# Side-chain and backbone recognition of a bacterial ABM domain by an antibody Fv

A surface made of helix ends and connecting loops poses a mixed chemical problem. Its exposed peptide groups need hydrogen-bond partners when water is displaced, while its prolines and aliphatic side chains need nonpolar cover that accommodates nearby charges. The target, a bacterial ABM domain-containing protein, presents such a site. All structures here are predicted, and the binding outcomes are computed from them rather than measured.

Target sequence: MHRIAKIKVDAKQLDVYKSLLNEQMNTAIKVEPGVLSYTAVADKKDATSIIIFEVYASVEAYQSHILTPHFKKYKDAVKDMVLSLELIDTDVVCQAKKENF

Starting Fv: VH: QVQLQQSGPRLVRPSQTLSLTCAISGDSVNSGLFPYSWIRQSPSRGLEWLGRTQFRSPWINEYAVSVKSRITVNPDTSRNQFTLQLNSVTPEDTALYYCARPTVDTLANIFSYWGQGTLVTVSS VL: QSALTQPASVSGSPGQSITISCTGTSSDDVDLDYATWYQQHPDKAPKVLLYYVDQRASGVSSRFSGSKSGNTASLTISGLQAEDQADYHCSSLADPDGVVFGGGTKLTVL

Co-folded model of the target and the binder:
Amino acid sequence: MHRIAKIKVDAKQLDVYKSLLNEQMNTAIKVEPGVLSYTAVADKKDATSIIIFEVYASVEAYQSHILTPHFKKYKDAVKDMVLSLELIDTDVVCQAKKENF
Amino acid sequence: QVQLQQSGPRLVRPSQTLSLTCAISGDSVNSGLFPYSWIRQSPSRGLEWLGRTQFRSPWINEYAVSVKSRITVNPDTSRNQFTLQLNSVTPEDTALYYCARPTVDTLANIFSYWGQGTLVTVSS
Amino acid sequence: QSALTQPASVSGSPGQSITISCTGTSSDDVDLDYATWYQQHPDKAPKVLLYYVDQRASGVSSRFSGSKSGNTASLTISGLQAEDQADYHCSSLADPDGVVFGGGTKLTVL
């Protein structure tokens, strides 16, 4: 399951948001086998526009992920910092990376 | 179906090294998806997580503080297995030893697949 | 000593409800939001019943339920049956070892 999250963040709370996001993403990667990859980037022209590339092993792994205490803590903590959220379900065209990257 | 099959000696003398092997079928030890753990069980301490190995380019090993100075967990990709080595054993290391792995849709520290168990006695 | 404390034993009659507690003894290292329960029958490996306090593993009867209040997680078994006689272990995420187990509880069905 490959997905994109587009997030617009309140500029006054951006540093706090990024800290909470970083904590949630690193926890999920560490403790959830079904969370395969996260890449979160900010637009250089607009730091409040954040895009997350998400890879889950399956729909079931994603459904389990949203029930975890660390995800729920993150969602609750950031709910007033997120101005908009768009979730885009995707099909893989290509997935390549160098060995050991 | 994932299966974990254990092997190793059942009697080890004090001060020697306890060595156990866990053979994996239905999965690859170097997939990078799962840590593979050793857990032991005794009447006095109950269940006790000992350590794990996981392929994260490179191999990452983590060990419980209580045994960290004596334990090594080694993967063997050619045989699709991993081993426990516990050095300098005492009678307090007498326990039922399990290898274990999580499932994809829970946490890495929630063990869904278990080996059959190996009772190891440490005695003169 | 485990960082998670369980009663050594509990008992109940068929059809009754019983509750098994799991209390953190040194709360800084244990996060009971991740409380997990295992059932273990004699001569068998533990089997996951519940995780994240109250989420049932696949195929687990709704007679098994979980809750948390303060620094104590609880497993409740309703409609007690003979086959529920087993050992029950709690666990949770803990620093630095990543996981800690309770001492286990022997459930007897009378």

Binder residues are marked HC (heavy chain) or LC (light chain), and unmarked residues belong to the target. Numbering is sequential along each chain and follows no antibody scheme. In each round, a script makes substitutions in the parent sequence, the best design so far.

## The light-chain contact with His70 and the CDR-H3 backbone

Round 1 combines HC R56D, LC Y34A and LC Q55L. LC Tyr34 lies against Pro69 and hydrogen-bonds to the backbone and side chain of His70, whereas HC Arg56 only grazes Ile29 and Lys30, and LC Gln55 grazes Leu67. Binding-wise, the variant is predicted to be severely impaired. No reliable pose emerges. Loss of the tyrosine's ring and hydroxyl is a plausible cause, though the charge reversal may contribute.

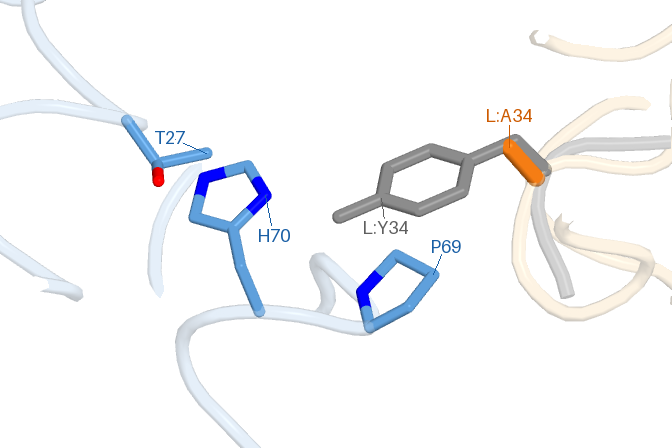
LC Y34A near Thr27, Pro69 and His70, with the old side chain in gray, the new one in orange and target residues in blue. Only one of the repeated predictions is pictured each time, with dashes for its possible hydrogen bonds; the discussion ignores those that don't recur across predictions.

Round 2 makes HC V104P, D105L and A108G. The original residues hydrogen-bond through their backbones to Gly34, Ser64 and Val31, respectively, and HC Ala108 also rests on Val31 and Pro33. The set is computed to be highly unfavorable for binding, and the complex cannot be modelled with confidence. Proline lacks an amide hydrogen and glycine adds flexibility, so either could upset the backbone pairing.

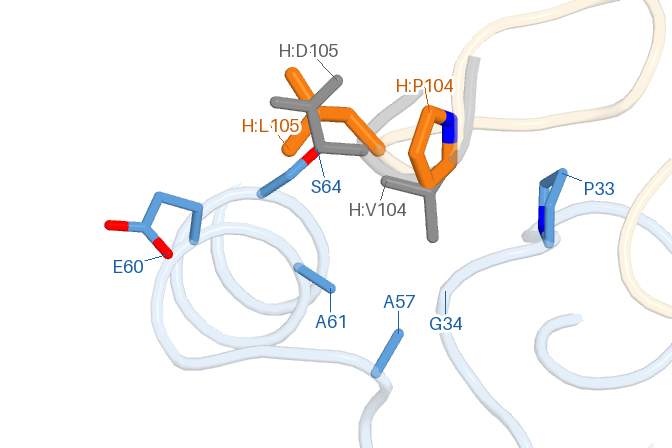
HC D105L and V104P, laid onto the parent pose, near Pro33, Gly34, Glu60 and Ser64.

Round 3 joins HC A108G to HC S57N and L107F. HC Ser57 hydrogen-bonds to Asn100, and HC Leu107, like HC Ala108, contacts Val31. With these substitutions, predicted binding suffers greatly. The pose is uncertain, but a larger ring beside a missing methyl group may spoil the fit around Val31.

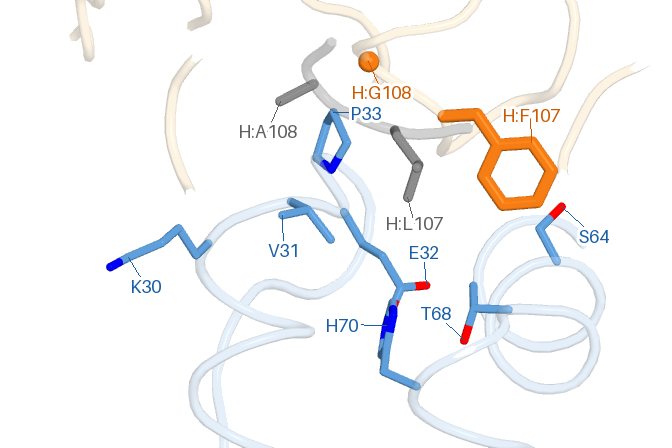
HC L107F and A108G near Val31, Glu32, Pro33 and Thr68.

Round 4 introduces HC L33E, HC T106H and LC Q55L. The old contacts are all faint: HC Leu33 with Pro33 and Leu36, HC Thr106 with Val31 through Pro33 and Ser64, and LC Gln55 with Leu67. The predicted effect on binding is about neutral, and the parent sequence stays. In a shifted pose, HC Glu33 meets Ala57, HC Pro35 meets Pro33 and HC Leu107 meets Glu32. This packing may offset the hydrogen bonds lost at the Gly34 and His70 backbones.

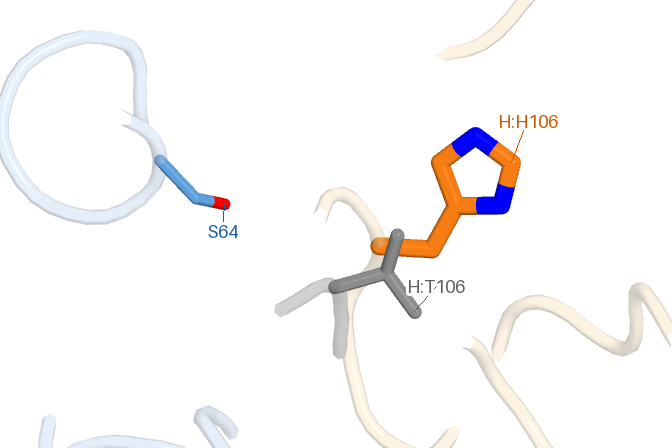
HC T106H near Ser64.

Round 5 applies HC V104P, HC A108P and LC Y34F to residues that hydrogen-bond with Gly34, Val31 and His70, respectively. When these enter the parent sequence, modelled binding is greatly weakened. No dependable pose results. Each substitution removes a hydrogen-bond donor, so any of them could be responsible.

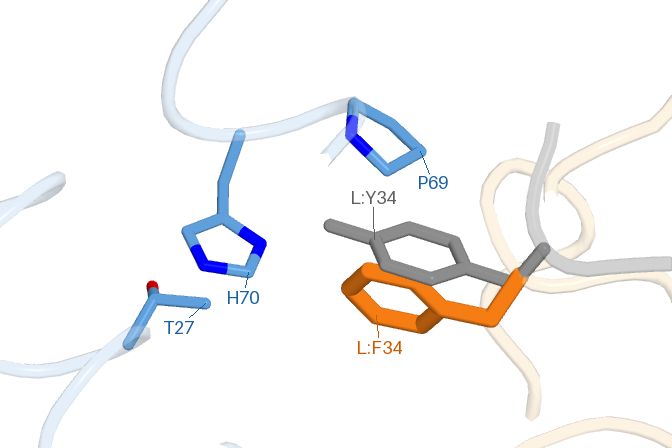
LC Y34F near Thr27, Pro69 and His70.

Round 6 tests HC L33F, HC L107V and LC Y34H, altering the faint contact with Pro33 and Leu36, the packing against Val31 and the hold on Pro69 and His70. In binding terms, the variant is predicted to be heavily impaired, and its placement is unresolved. The shorter valine and histidine may fail to reach their partners.

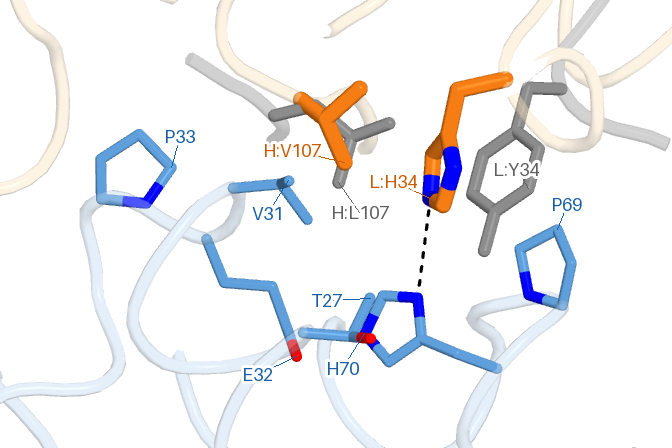
HC L107V and LC Y34H near Val31, Pro33, Pro69 and His70.

## The rim at CDR-H2 and CDR-L3

Round 7 makes HC R56H alone, replacing the arginine that brushes Ile29 and Lys30. The substitution is predicted to be unfavorable for binding. HC His56 keeps no consistent contact, suggesting that arginine's reach or charge is useful even at the rim.

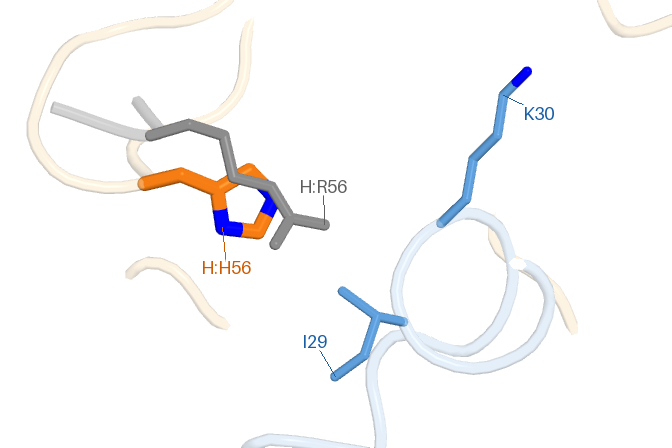
HC R56H near Ile29 and Lys30.

Round 8 makes LC A94E, where the alanine has no stable target contact. Here, predicted binding improves, and the substitution joins the parent sequence. LC Glu94 has no stable contact either, so the contacts do not explain the gain.

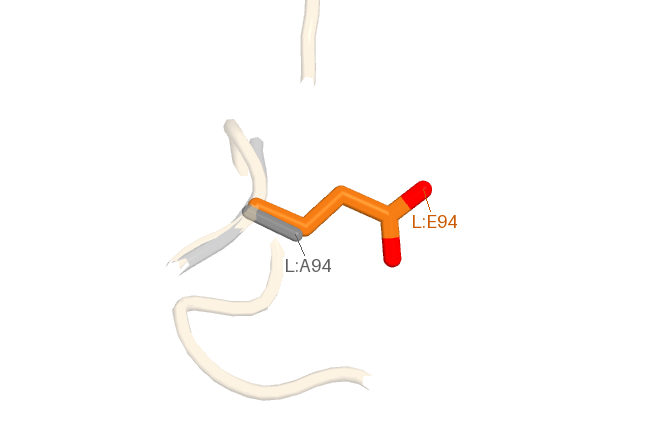
LC A94E, with no target residue close enough to be drawn.

## CDR-H3 between Pro33 and Ser64

Round 9 combines HC D105Y, HC A108P and LC Y34W, at residues bonded to Ser64, Val31 and His70, respectively. The computed effect on binding is strongly negative. No credible pose is found. Proline cannot donate a backbone hydrogen bond to Val31, and the larger aromatic groups may crowd the interface.

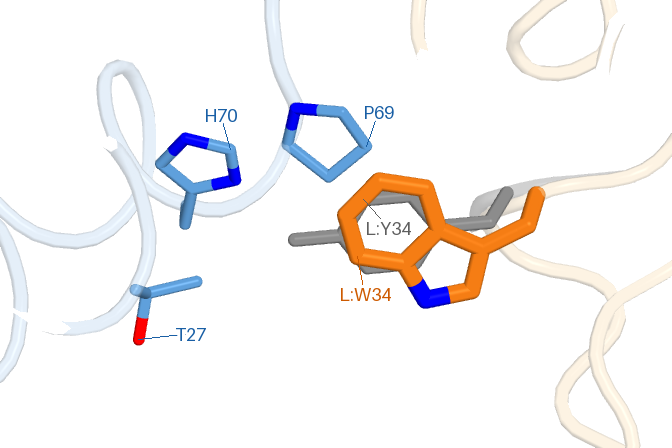
LC Y34W near Thr27, Pro69 and His70.

Round 10 introduces HC P102L, HC D105I and LC Y34N. HC Pro102 skims Pro33, HC Asp105 bonds to Ser64, and LC Tyr34 engages Pro69 and His70. When this set enters the parent sequence, binding is expected to weaken sharply. The geometry is undetermined, although a reshaped CDR-H3 or lost aromatic cover over Pro69 could account for the result.

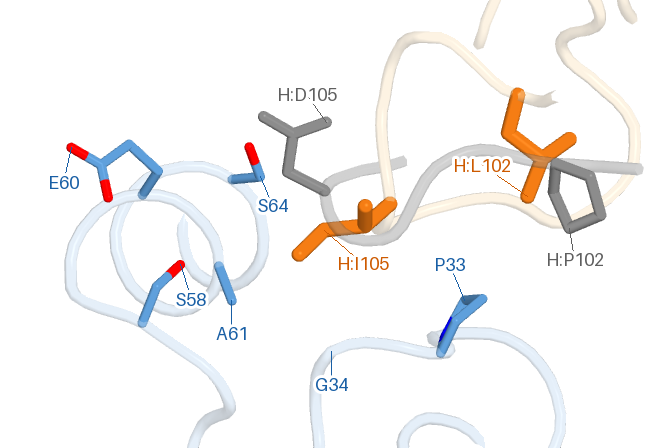
HC D105I and P102L near Pro33, Gly34, Glu60 and Ser64.

Round 11 makes HC T103N, HC D105G and LC D29V. HC Thr103 lightly touches Pro33, the HC Asp105 backbone bonds to Ser64, and LC Asp29 has no persistent partner. Binding-wise, the modelled variant is impaired. HC Gly105 keeps the Ser64 bond and HC Asn103 still skims Pro33, but HC Phe34 loses its packing there. A looser CDR-H3 may disturb its neighbors, though no substitution is isolated.

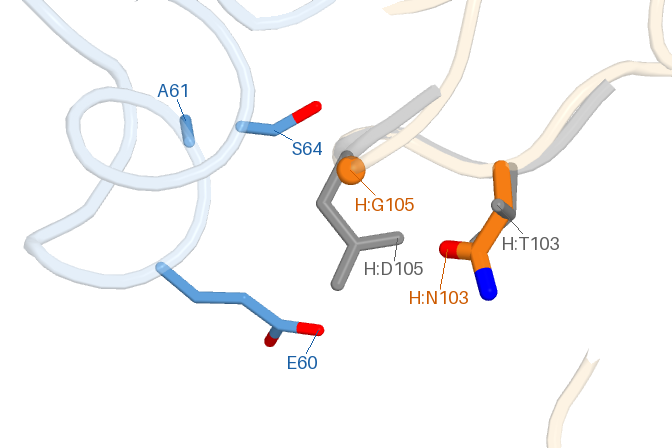
HC D105G and T103N near Glu60, Ala61 and Ser64.

## The nonpolar patches around Pro33 and Pro69

Round 12 combines HC L33I, LC Y52M and LC L93F. HC Leu33 grazes Pro33 and Leu36, LC Tyr52 covers Leu67, Thr68 and Pro69, and LC Leu93 makes no regular contact. The combination is predicted to be favorable for binding and is carried forward. HC Ile33 now packs against Pro33 and Leu36, LC Phe93 reaches Val31, and LC Met52 retains the tyrosine's partners. HC Pro102 gains packing with Pro33 and HC Asp105 with Glu60, while HC Leu107 eases off Val31 and HC Ala108 off Pro33. Better nonpolar coverage probably helps, but the credit cannot be divided.

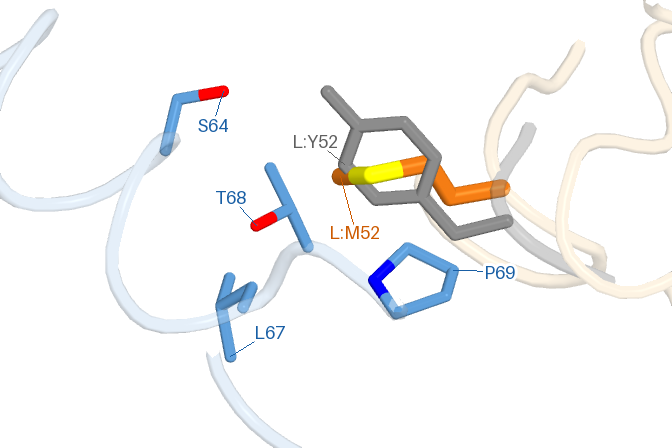
LC Y52M near Ser64, Leu67, Thr68 and Pro69.

Round 13 makes only LC M52W, replacing the methionine that spans Leu67 through Pro69. With this substitution, computed binding suffers badly. Tryptophan keeps those contacts and adds Ser64, and HC Leu107 settles against Val31 and Glu32. However, LC Tyr34 loses its bond to the His70 backbone, and HC Asp105 its packing with Glu60. The indole, bulkier than methionine or tyrosine, may push more valuable interactions out of alignment.

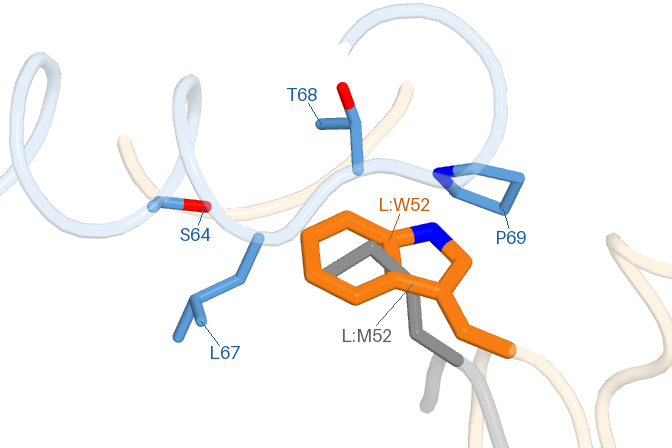
LC M52W near Ser64, Leu67, Thr68 and Pro69.

## The Lys30 edge and the heavy-chain loops

Round 14 tests HC V104I, HC L107R and LC D97Y. In the parent sequence, HC Val104 pairs with the Gly34 backbone, HC Leu107 brushes Val31 through Pro33 and Thr68, and LC Asp97 forms a salt bridge with Lys30. The predicted effect on binding is severely negative, with no trustworthy pose. Removing the salt bridge and placing a charge beside Val31 are both plausible causes.

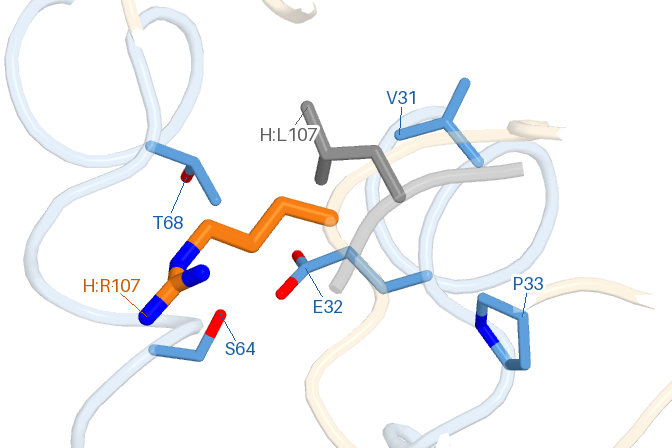
HC L107R near Val31, Glu32, Pro33, Ser64 and Thr68.

Round 15 makes HC R56F, HC L107Y and LC D97E. HC Arg56 now rests against Ile29, while HC Leu107 and LC Asp97 have the contacts just described. When these substitutions are introduced, predicted binding is drastically weakened, and no clear pose remains. Glutamate preserves the negative charge, so its extra length, the new rings or the missing arginine may be responsible.

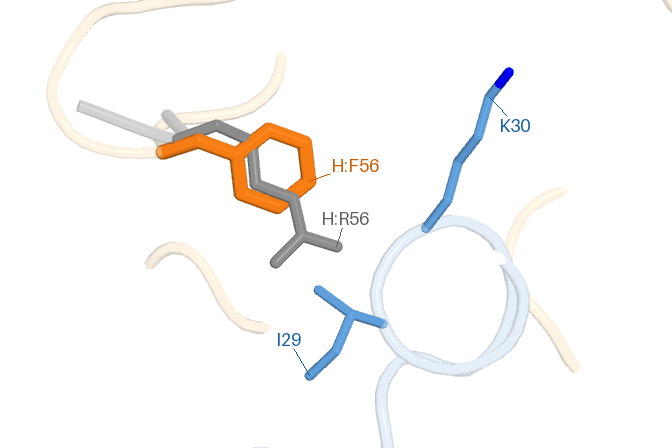
HC R56F, laid onto the parent pose, near Ile29 and Lys30.

Round 16 combines HC F34V, T103N and T106G. HC Phe34 lies against Pro33, which both threonines graze, and HC Thr106 also skims Val31, Glu32 and Ser64. In binding terms, the variant is predicted to be improved, and it is retained. The new residues keep the same contacts, but HC Asp105 gains a hydrogen bond to Ser58 and packing with Ala61. It also loses its Ser64 bond and approaches the like-charged Glu60, while HC Pro102 loses its packing with Pro33. Glycine may let the loop reposition the aspartate, although its role is not isolated.

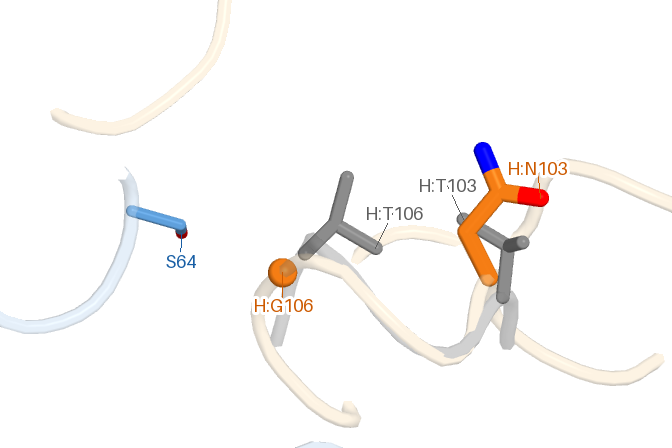
HC T106G and T103N near Ser64.

## The whole interface

The round 16 design is the best overall, carrying HC L33I, F34V, T103N and T106G with LC Y52M, L93F and A94E. Its predicted binding is far better than that of the starting Fv, and its interface is modelled with moderate confidence.

Final Fv: VH: QVQLQQSGPRLVRPSQTLSLTCAISGDSVNSGIVPYSWIRQSPSRGLEWLGRTQFRSPWINEYAVSVKSRITVNPDTSRNQFTLQLNSVTPEDTALYYCARPNVDGLANIFSYWGQGTLVTVSS VL: QSALTQPASVSGSPGQSITISCTGTSSDDVDLDYATWYQQHPDKAPKVLLYMVDQRASGVSSRFSGSKSGNTASLTISGLQAEDQADYHCSSFEDPDGVVFGGGTKLTVL

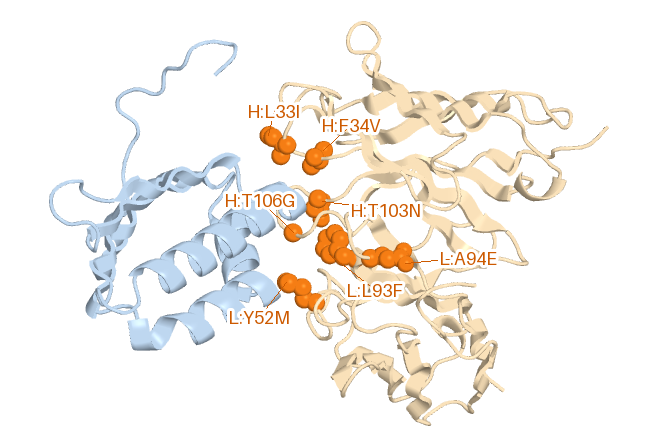
The final complex, with the target in pale blue, the binder in pale orange and side chains that differ from the start as orange spheres.

The predictions favor a CDR-H3 that pairs backbone to backbone with Gly34 and Val31 through HC Val104 and Ala108, while HC Asp105 hydrogen-bonds to Ser58 and the Ala61 backbone. Around it, they favor aliphatic HC Ile33 and Val34 over Pro33, with nonpolar HC Leu107 and LC Phe93 over Val31. At Pro69, the preferred arrangement has LC Asp33, a flexible LC Met52 and LC Tyr34, which also bonds to His70. At the rim, it keeps the long HC Arg56 for the Ile29 backbone and acidic LC Asp97 for Lys30, plus LC Glu94, whose benefit is unexplained.

The predictions most directly disfavor tryptophan at LC 52 and histidine at HC 56. They also argue against proline at HC 104, proline or glycine at HC 108, and replacement of HC Asp105, HC Leu107, LC Tyr34 or LC Asp97, although that evidence comes only from combined substitutions.